Substitutions in a nanobody against a histidine kinase

A leucine on one helix of the target, a bacterial histidine kinase, sits among a cluster of aromatic side chains from the starting nanobody. The site continues across a loop, a second helix and nearby strands. Nothing here comes from experiment: structures and binding effects alike are computed predictions.

Target sequence: MGKIALAEAEKATDAAHKHAQAEAEKSDQLSKTLGISDEEVMKSAAALVEQAVRAGLTEVQVYRFPNTLCTDHGRAINQQEPGWEDTLTGVPKQLYQFWHKSLRPRGYKLRAQIVDFPGGLPGDVSMTLKWG

Starting nanobody: EVQLVESGGGLVQPGGSLRLSCAASGFTFSLDVMSWVRQAPGKGLEWVSYILPASGSTNYADSVKGRFTISRDNSKNTLYLQMNSLRAEDTASYYCARFDLARKLFDVWGQGTLVTVSS

Structure prediction before any mutation:
């Protein structure tokens, strides 16, 4: 009884895993039901900073995003060119604007950099806030 | 390599409780939105809950609100789902998944753990 039940459980788990992987290709439908707003993302970023300060850290990554959210696909960031902030769109732009208005006057520094190179080309961008 | 491994599933009577765990490795767990997704036998995927990385803000599907609690322990790289007042309709394979906020998709999945609620 237990041996048969275990084998049936393992078989069901394997089948469910393969089915879930196929269903993951339709994850756009699932993601629409989550409804995570830009405001929730911004609040999460603020909480990351607060946790890092309490932990005695001097910097924290607040957001990682694909370079398609940059109008130049991350070129200015990758080359550390002045004006890279003008290439940002979406949540990255909102984070930059909040930092510039509210945190920069208080001495916080904001860094953007490419953090992976799939196929040897610039990939995702990380935004990191530093205060130490 | 990025991995999520679920555990804690099993057979439980209606009204009972289970706690699922999901061990994460190969990525910075503390920075990511984590979620539970389930699939009842012969049915499609159903989102269950998510938890934001730092704020700890959570949300639940209506079908589990008040009975299930998602939590995370970033020091152990572990996601949890406390399931109370279990019903037969909660029978499913439960998957831990990472949600990519910027791409708005689930990009890493565990293998799943089976929960069976039956007399």
């Amino acid at each position: 009884m237990g041996k048969i039940a275990l084998a049936e459980a393992e078989k069901a788990t394997d089948a469910a895993h393969k089915h879930a992987q196929a269903e993951a290709e339709k994850s756009d439908q699932l993601s629409k039901t989550l409804g995570i707003s830009d405001e929730e993302v911004m609040k999460s970023a603020a909480a990351l900073v607060e946790q890092a300060v309490r932990a005695g850290l001097t910097e924290v990554q607040v957001y990682r995003f694909p370079n398609t959210l940059c109008t130049d696909h991350g070129r200015a960031i990758n080359q550390q060119e002045p004006g890279w902030e003008d290439t940002l769109t979406g949540v990255p732009k909102q984070l930059y604007q909040f930092w510039h208005k509210s945190l920069r006057p208080r001495g916080y520094k904001l860094r953007a950099q490419i953090v992976d190179f799939p196929g040897g080309l610039p990939g995702d961008v990380s935004m990191t806030l530093k205060w130490g | 390599e990025v991995q999520l491994v679920e555990s804690g599933g099993g057979l439980v009577q209606p009204g009972g409780s289970l706690r699922l765990s999901c061990a994460a490795s190969g990525f910075t767990f503390s920075l990511d939105v984590m979620s539970w997704v389930r699939q009842a036998p012969g049915k499609g995927l159903e989102w269950v809950s998510y938890i934001l990385p730092a704020s700890g803000s959570t949300n639940y599907a209506d079908s589990v609100k008040g009975r299930f609690t998602i939590s995370r322990d970033n020091s152990k790289n572990t996601l949890y789902l406390q399931m109370n007042s279990l019903r037969a309709e909660d029978t499913a394979s439960y998957y831990c998944a990472r949600f990519d906020l910027a791409r708005k998709l689930f990009d890493v999945w565990g293998q799943g753990t089976l929960v069976t609620v039956s007399s």

Numbering runs sequentially along each chain, without an antibody scheme. Residues belong to the binder unless marked as the target's. Each mutant is made from, and compared with, the baseline, meaning the best design so far.

1. Problem: Is the A54Y mutant, in CDR2, predicted to be better, worse or tied? Solution: Worse. A54 rests against target A47 and L48. Tyrosine keeps target L48 and reaches target Q51 but leaves target A47. K104 gains a salt bridge to target D38, while L31 loses target L48 and L52 loses target E40. The ring is probably too bulky to sit close to this helix.

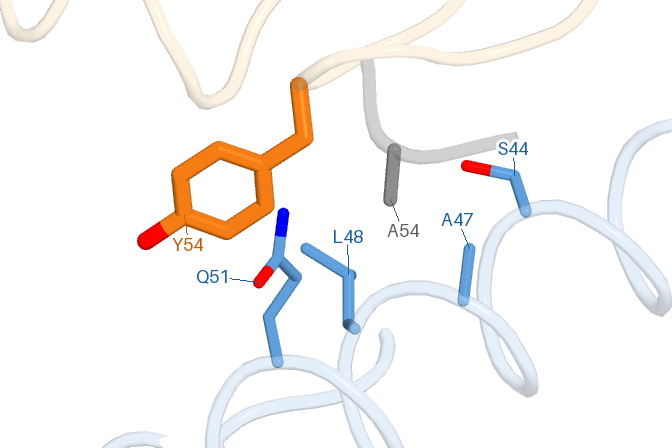
A54Y beside target S44, A47, L48 and Q51, with the old side chain gray, the new one orange and target residues blue. Each close-up shows one of several predicted models, with close polar atoms joined by dashes; the description keeps to bonds found in a majority of the models.

2. Problem: For predicted binding, is K104G, in CDR3, better than, worse than or the same as the baseline? Solution: Far worse. K104 hydrogen-bonds through its backbone to target S31, and the mutant has no reliable docked position. Glycine could make that bond too, so its flexibility may be what unsettles the loop.

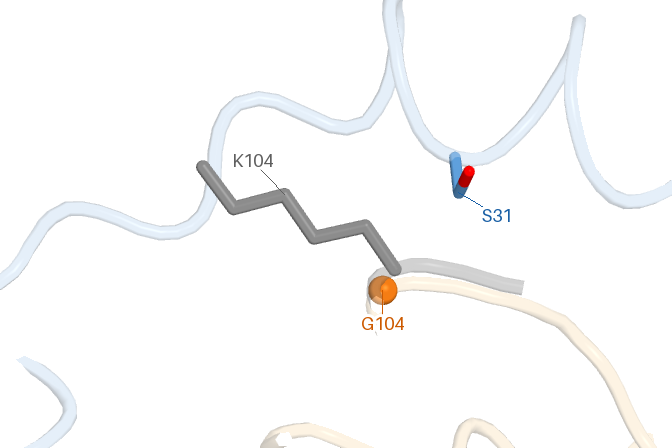
K104G beside target S31.

3. Problem: In which direction do L52F and A54S, both in CDR2, push predicted binding? Solution: Upward, making this the baseline. F52 keeps leucine's contacts with target I36 and E40 and adds target S44. S54 retains target A47 and L48 and hydrogen-bonds to target Q51. F106 gains a backbone hydrogen bond to target S31, though L31, A102 and F106 lose target Q61, P66 and S27, respectively. This mutant alone cannot assign credit to either substitution.

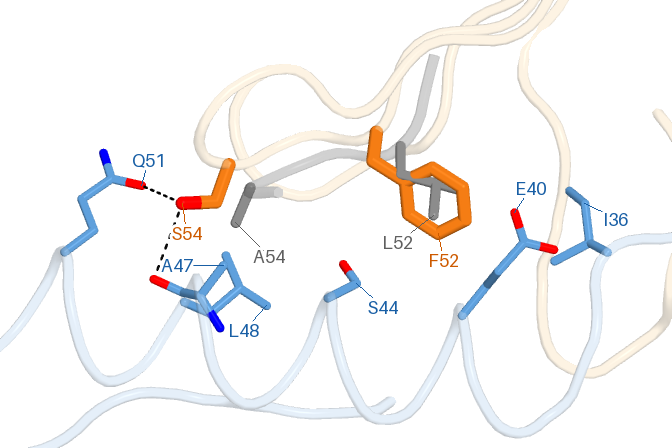
L52F and A54S with target I36, E40, S44, A47, L48 and Q51.

4. Problem: Is L105F, in CDR3, a predicted gain-of-affinity substitution? Solution: No, it lowers predicted affinity. L105 only grazes target S31, whereas phenylalanine lies against target S27. Neighboring F106 gains packing and a backbone hydrogen bond at target S27 but stops packing against target S31. A large ring beside these small polar residues may shift the loop unfavorably.

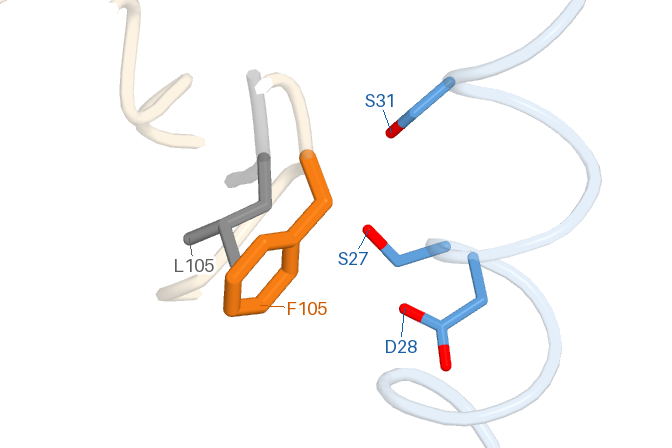
L105F near target S27, D28 and S31.

5. Problem: Does F106I, in CDR3, make a weaker binder in the model? Solution: Yes, much weaker. F106 covers target L30, S31 and L34; isoleucine keeps only the backbone hydrogen bond to target S31. New contacts of L31 with target Q61, K104 with target D38 and W109 with target S27 do not compensate. The shorter, branched side chain apparently cannot span the target's leucines.

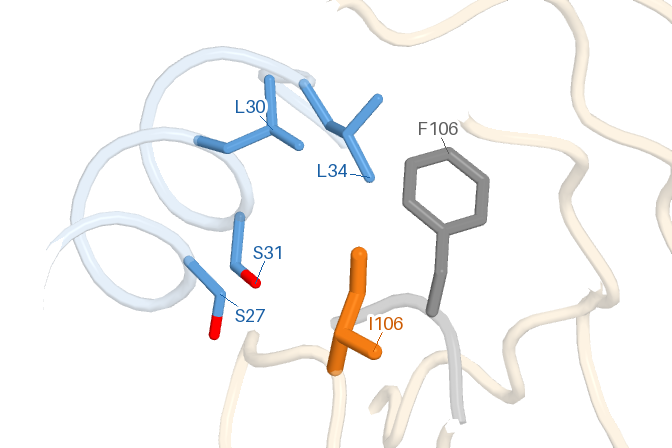
F106I with target S27, L30, S31 and L34.

6. Problem: Is the F99Y mutant, in CDR3, predicted to be better, worse or tied? Solution: Better, and it becomes the baseline. Tyrosine keeps the packing on target L34 and I36 but gives up target S31. W109 picks up target L30 as W47 loses it, and F106 loses its backbone bond to target S31. The ring still suits this hydrophobic patch, but the contacts do not explain the gain.

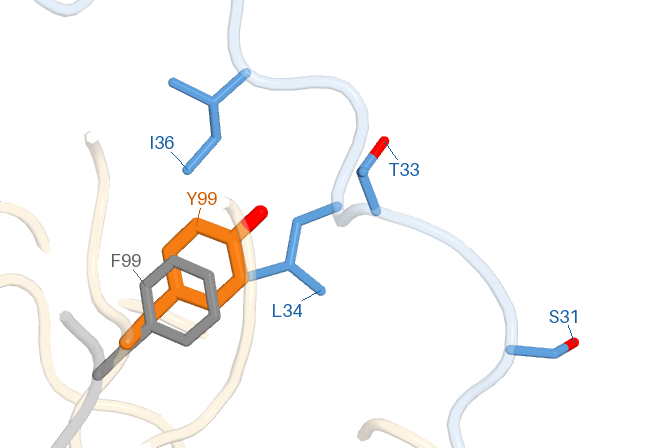
F99Y with target S31, T33, L34 and I36.

7. Problem: For predicted binding, is Y99S better than, worse than or the same as the baseline? Solution: Far worse. Y99 lies against target L34 and I36, and with serine the model cannot place the binder confidently. A hydroxyl without the ring presumably leaves these hydrophobic residues uncovered.

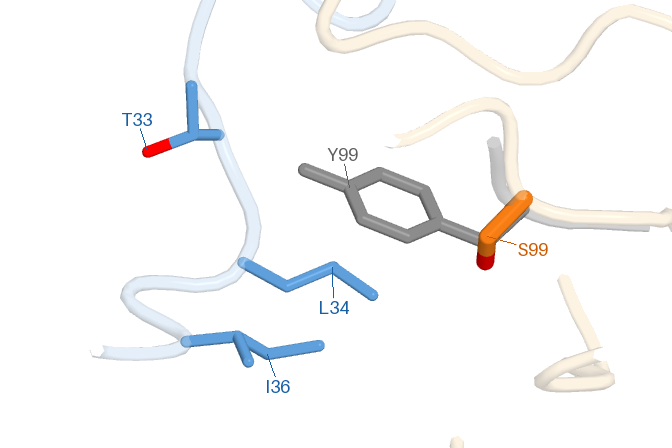
Y99S laid onto the earlier pose, with target T33, L34 and I36.

8. Problem: In which direction does S54A push predicted binding? Solution: Upward, giving a new baseline. S54 hydrogen-bonds to target Q51 and the backbone of target A47, besides touching target A47 and L48. Alanine forgoes the bonds and packs against target A47, L48 and Q51. Those bonds may not repay the cost of stripping water from serine. The reversal also suggests that L52F drove the gain in mutant 3.

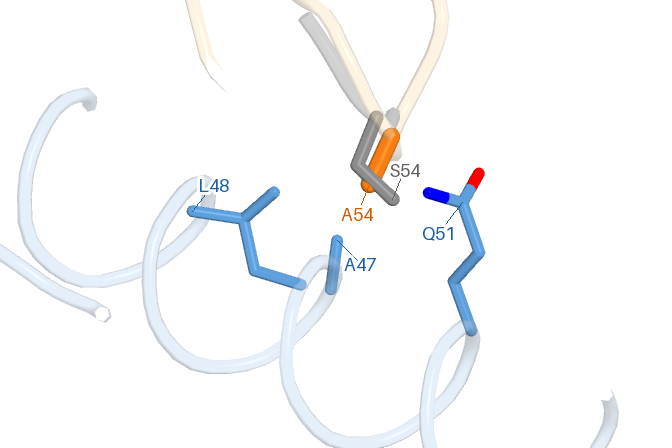
S54A with target A47, L48 and Q51.

9. Problem: Is P53Y, in CDR2, a predicted gain-of-affinity substitution? Solution: No, predicted affinity drops sharply. Proline sits against target L48, while tyrosine finds no lasting contact. A54 loses target Q51, and L31 now meets target S44, A45 and V62. Proline's compact, rigid ring probably holds CDR2 in a shape that fits the helix.

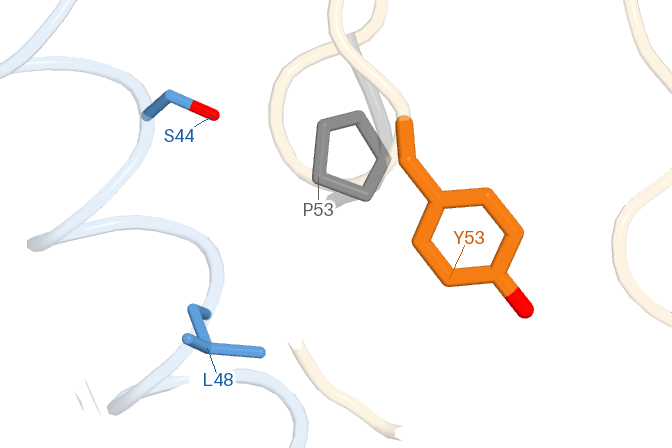
P53Y near target S44 and L48.

10. Problem: Does L105I make a weaker binder in the model? Solution: Not weaker, just about equivalent, so the baseline stays. Leucine brushes target S27 and S31, and isoleucine brushes only target S31. This marginal position seems to accept a similarly sized side chain more readily than phenylalanine.

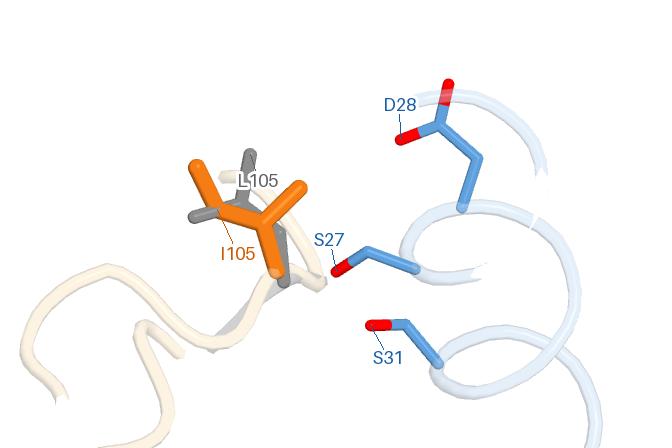
L105I near target S27, D28 and S31.

11. Problem: Is the mutant combining S30L in CDR1 with F52L predicted to be better, worse or tied? Solution: Far worse. In the baseline, S30 skims target L48 and Q51, and F52 presses on target I36 and S44. The mutant has no dependable binding geometry. Crowding at position 30, loss of the ring at 52, or both could be responsible.

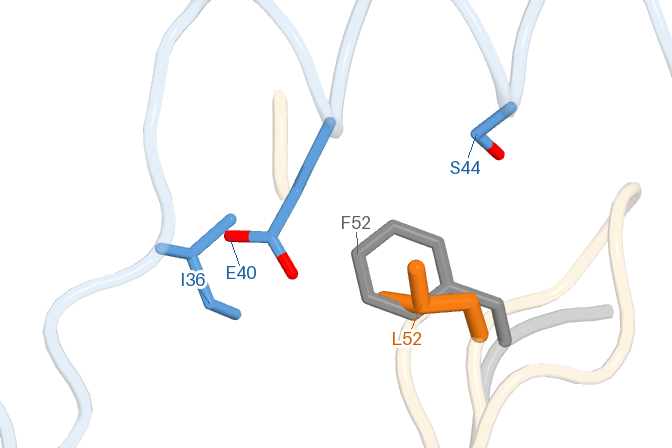
F52L laid onto the earlier pose, with target I36, E40 and S44.

12. Problem: For predicted binding, is S30L with F106L better than, worse than or the same as the baseline? Solution: Far worse. Baseline F106 packs against target S27, L30 and L34 and bonds through its backbone to target S27, while S30 is peripheral. The mutant's placement is uncertain. Losing the ring would fit the F106I result, but S30L also appears in mutant 11, so the blame cannot be divided.

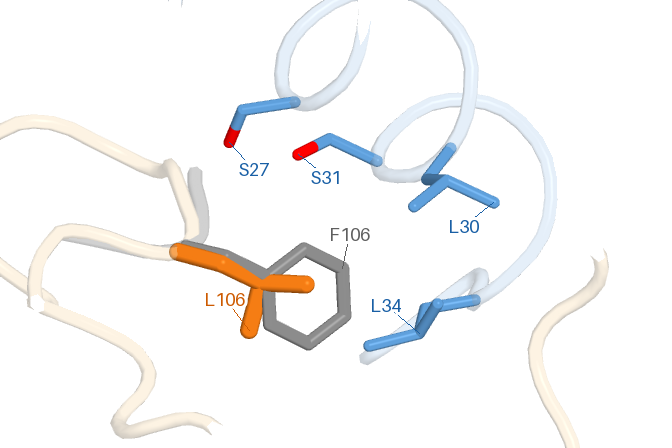
F106L laid onto the earlier pose, with target S27, L30, S31 and L34.

13. Problem: In which direction does L31F, in CDR1, push predicted binding? Solution: Steeply downward. L31 lightly touches target L48, V60 and Q61. The mutant docks differently, with F31 against target A45, A46, V49, F98 and L103. The ring may not fit the original arrangement, and its hydrophobic contacts in the new one do not make up the loss.

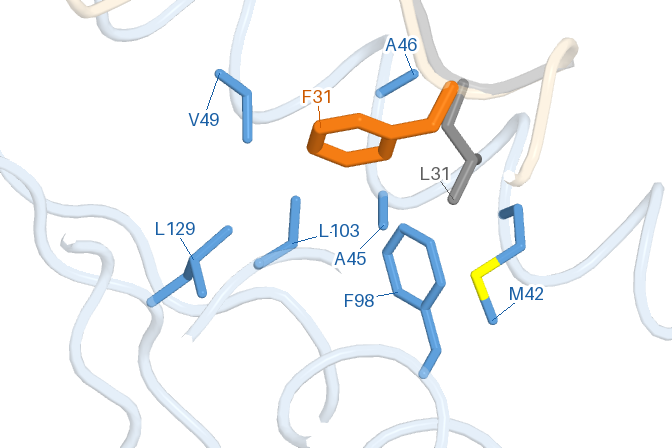
L31F, with the old binder laid onto the new pose, near target A45, A46, V49, F98 and L103.

14. Problem: Is Y50F, in CDR2, a predicted gain-of-affinity substitution? Solution: No, predicted affinity falls greatly. Y50 packs against target L34 and I36, and the mutant settles into no convincing pose. Only a hydroxyl is removed, and the contacts do not reveal why it matters.

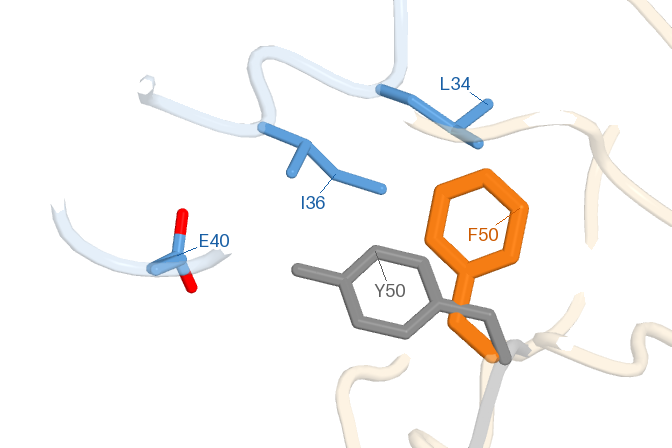
Y50F laid onto the earlier pose, with target L34, I36 and E40.

15. Problem: Does L101F, in CDR3, make a weaker binder in the model? Solution: Yes, far weaker. L101 nestles against target I36 and V41, while the mutant cannot be docked with confidence. Both side chains are hydrophobic, so the likely trouble is a ring too large or flat for the space.

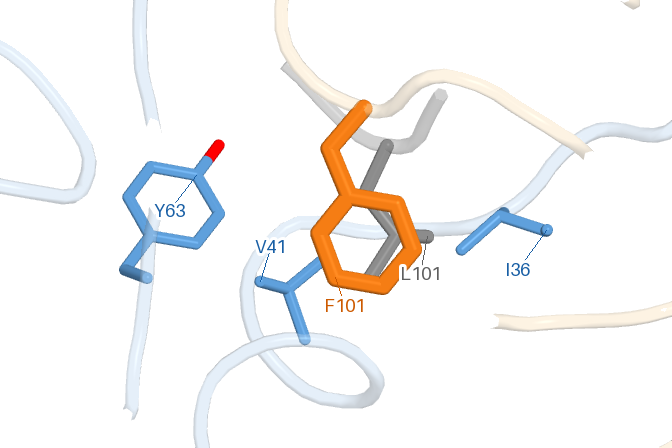
L101F laid onto the earlier pose, with target I36, V41 and Y63.

16. Problem: Is the P53H mutant predicted to be better, worse or tied? Solution: Worse. Histidine gives up proline's contact with target L48 and forms no steady replacement. As with tyrosine, A54 leaves target Q51 and L31 meets target S44, A45 and V62, again suggesting that proline shapes the loop.

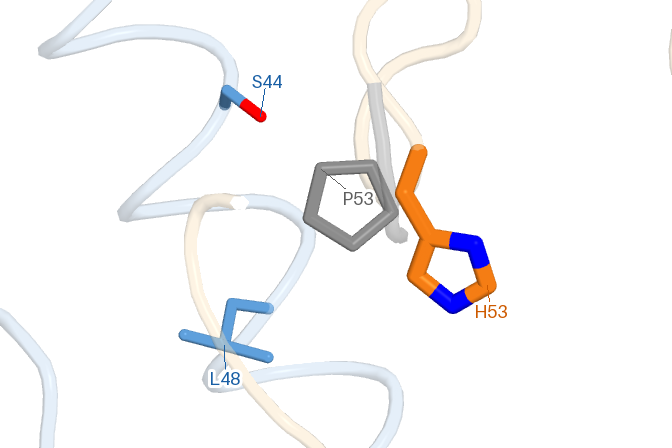
P53H near target S44 and L48.

The best design is mutant 8, which differs from the start by L52F and F99Y. Its predicted binding is far better than the start's, and its modelled interface is confident.

Final nanobody: EVQLVESGGGLVQPGGSLRLSCAASGFTFSLDVMSWVRQAPGKGLEWVSYIFPASGSTNYADSVKGRFTISRDNSKNTLYLQMNSLRAEDTASYYCARYDLARKLFDVWGQGTLVTVSS

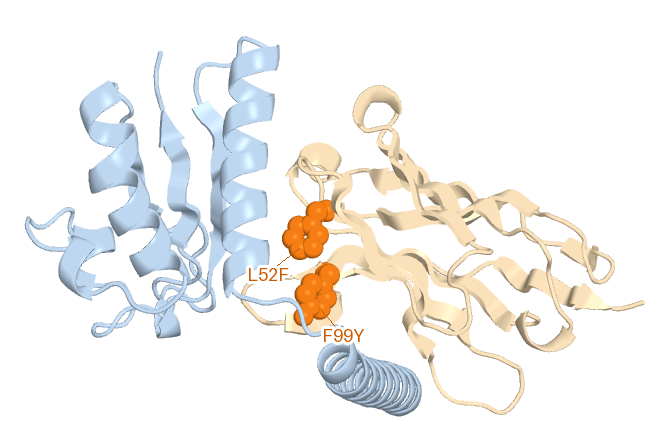
The final complex, with the target pale blue, the binder pale orange and side chains that differ from the start as orange spheres.

The predictions favor aromatic cover for target L30, L34 and I36: tyrosines at 50 and 99, phenylalanine at 106 and probably at 52. Framework V37, L45, W47 and W109 add packing around target L30. Leucine suits position 101, against target I36 and V41, while compact P53 and A54 suit the helix bearing target L48. K104 and F106 supply backbone hydrogen bonds to target S31 and S27, respectively. A102 against target Y63 and F65, and R103 in a salt bridge with target D124, complete the interface but are untested.

The predictions disfavor aromatic replacements at 31, 53, 54, 101 and 105, glycine at 104, removing the ring at 99 or 106, and removing the hydroxyl at 50. They favor side chains matched to the available space over extra bulk or extra hydrogen bonds.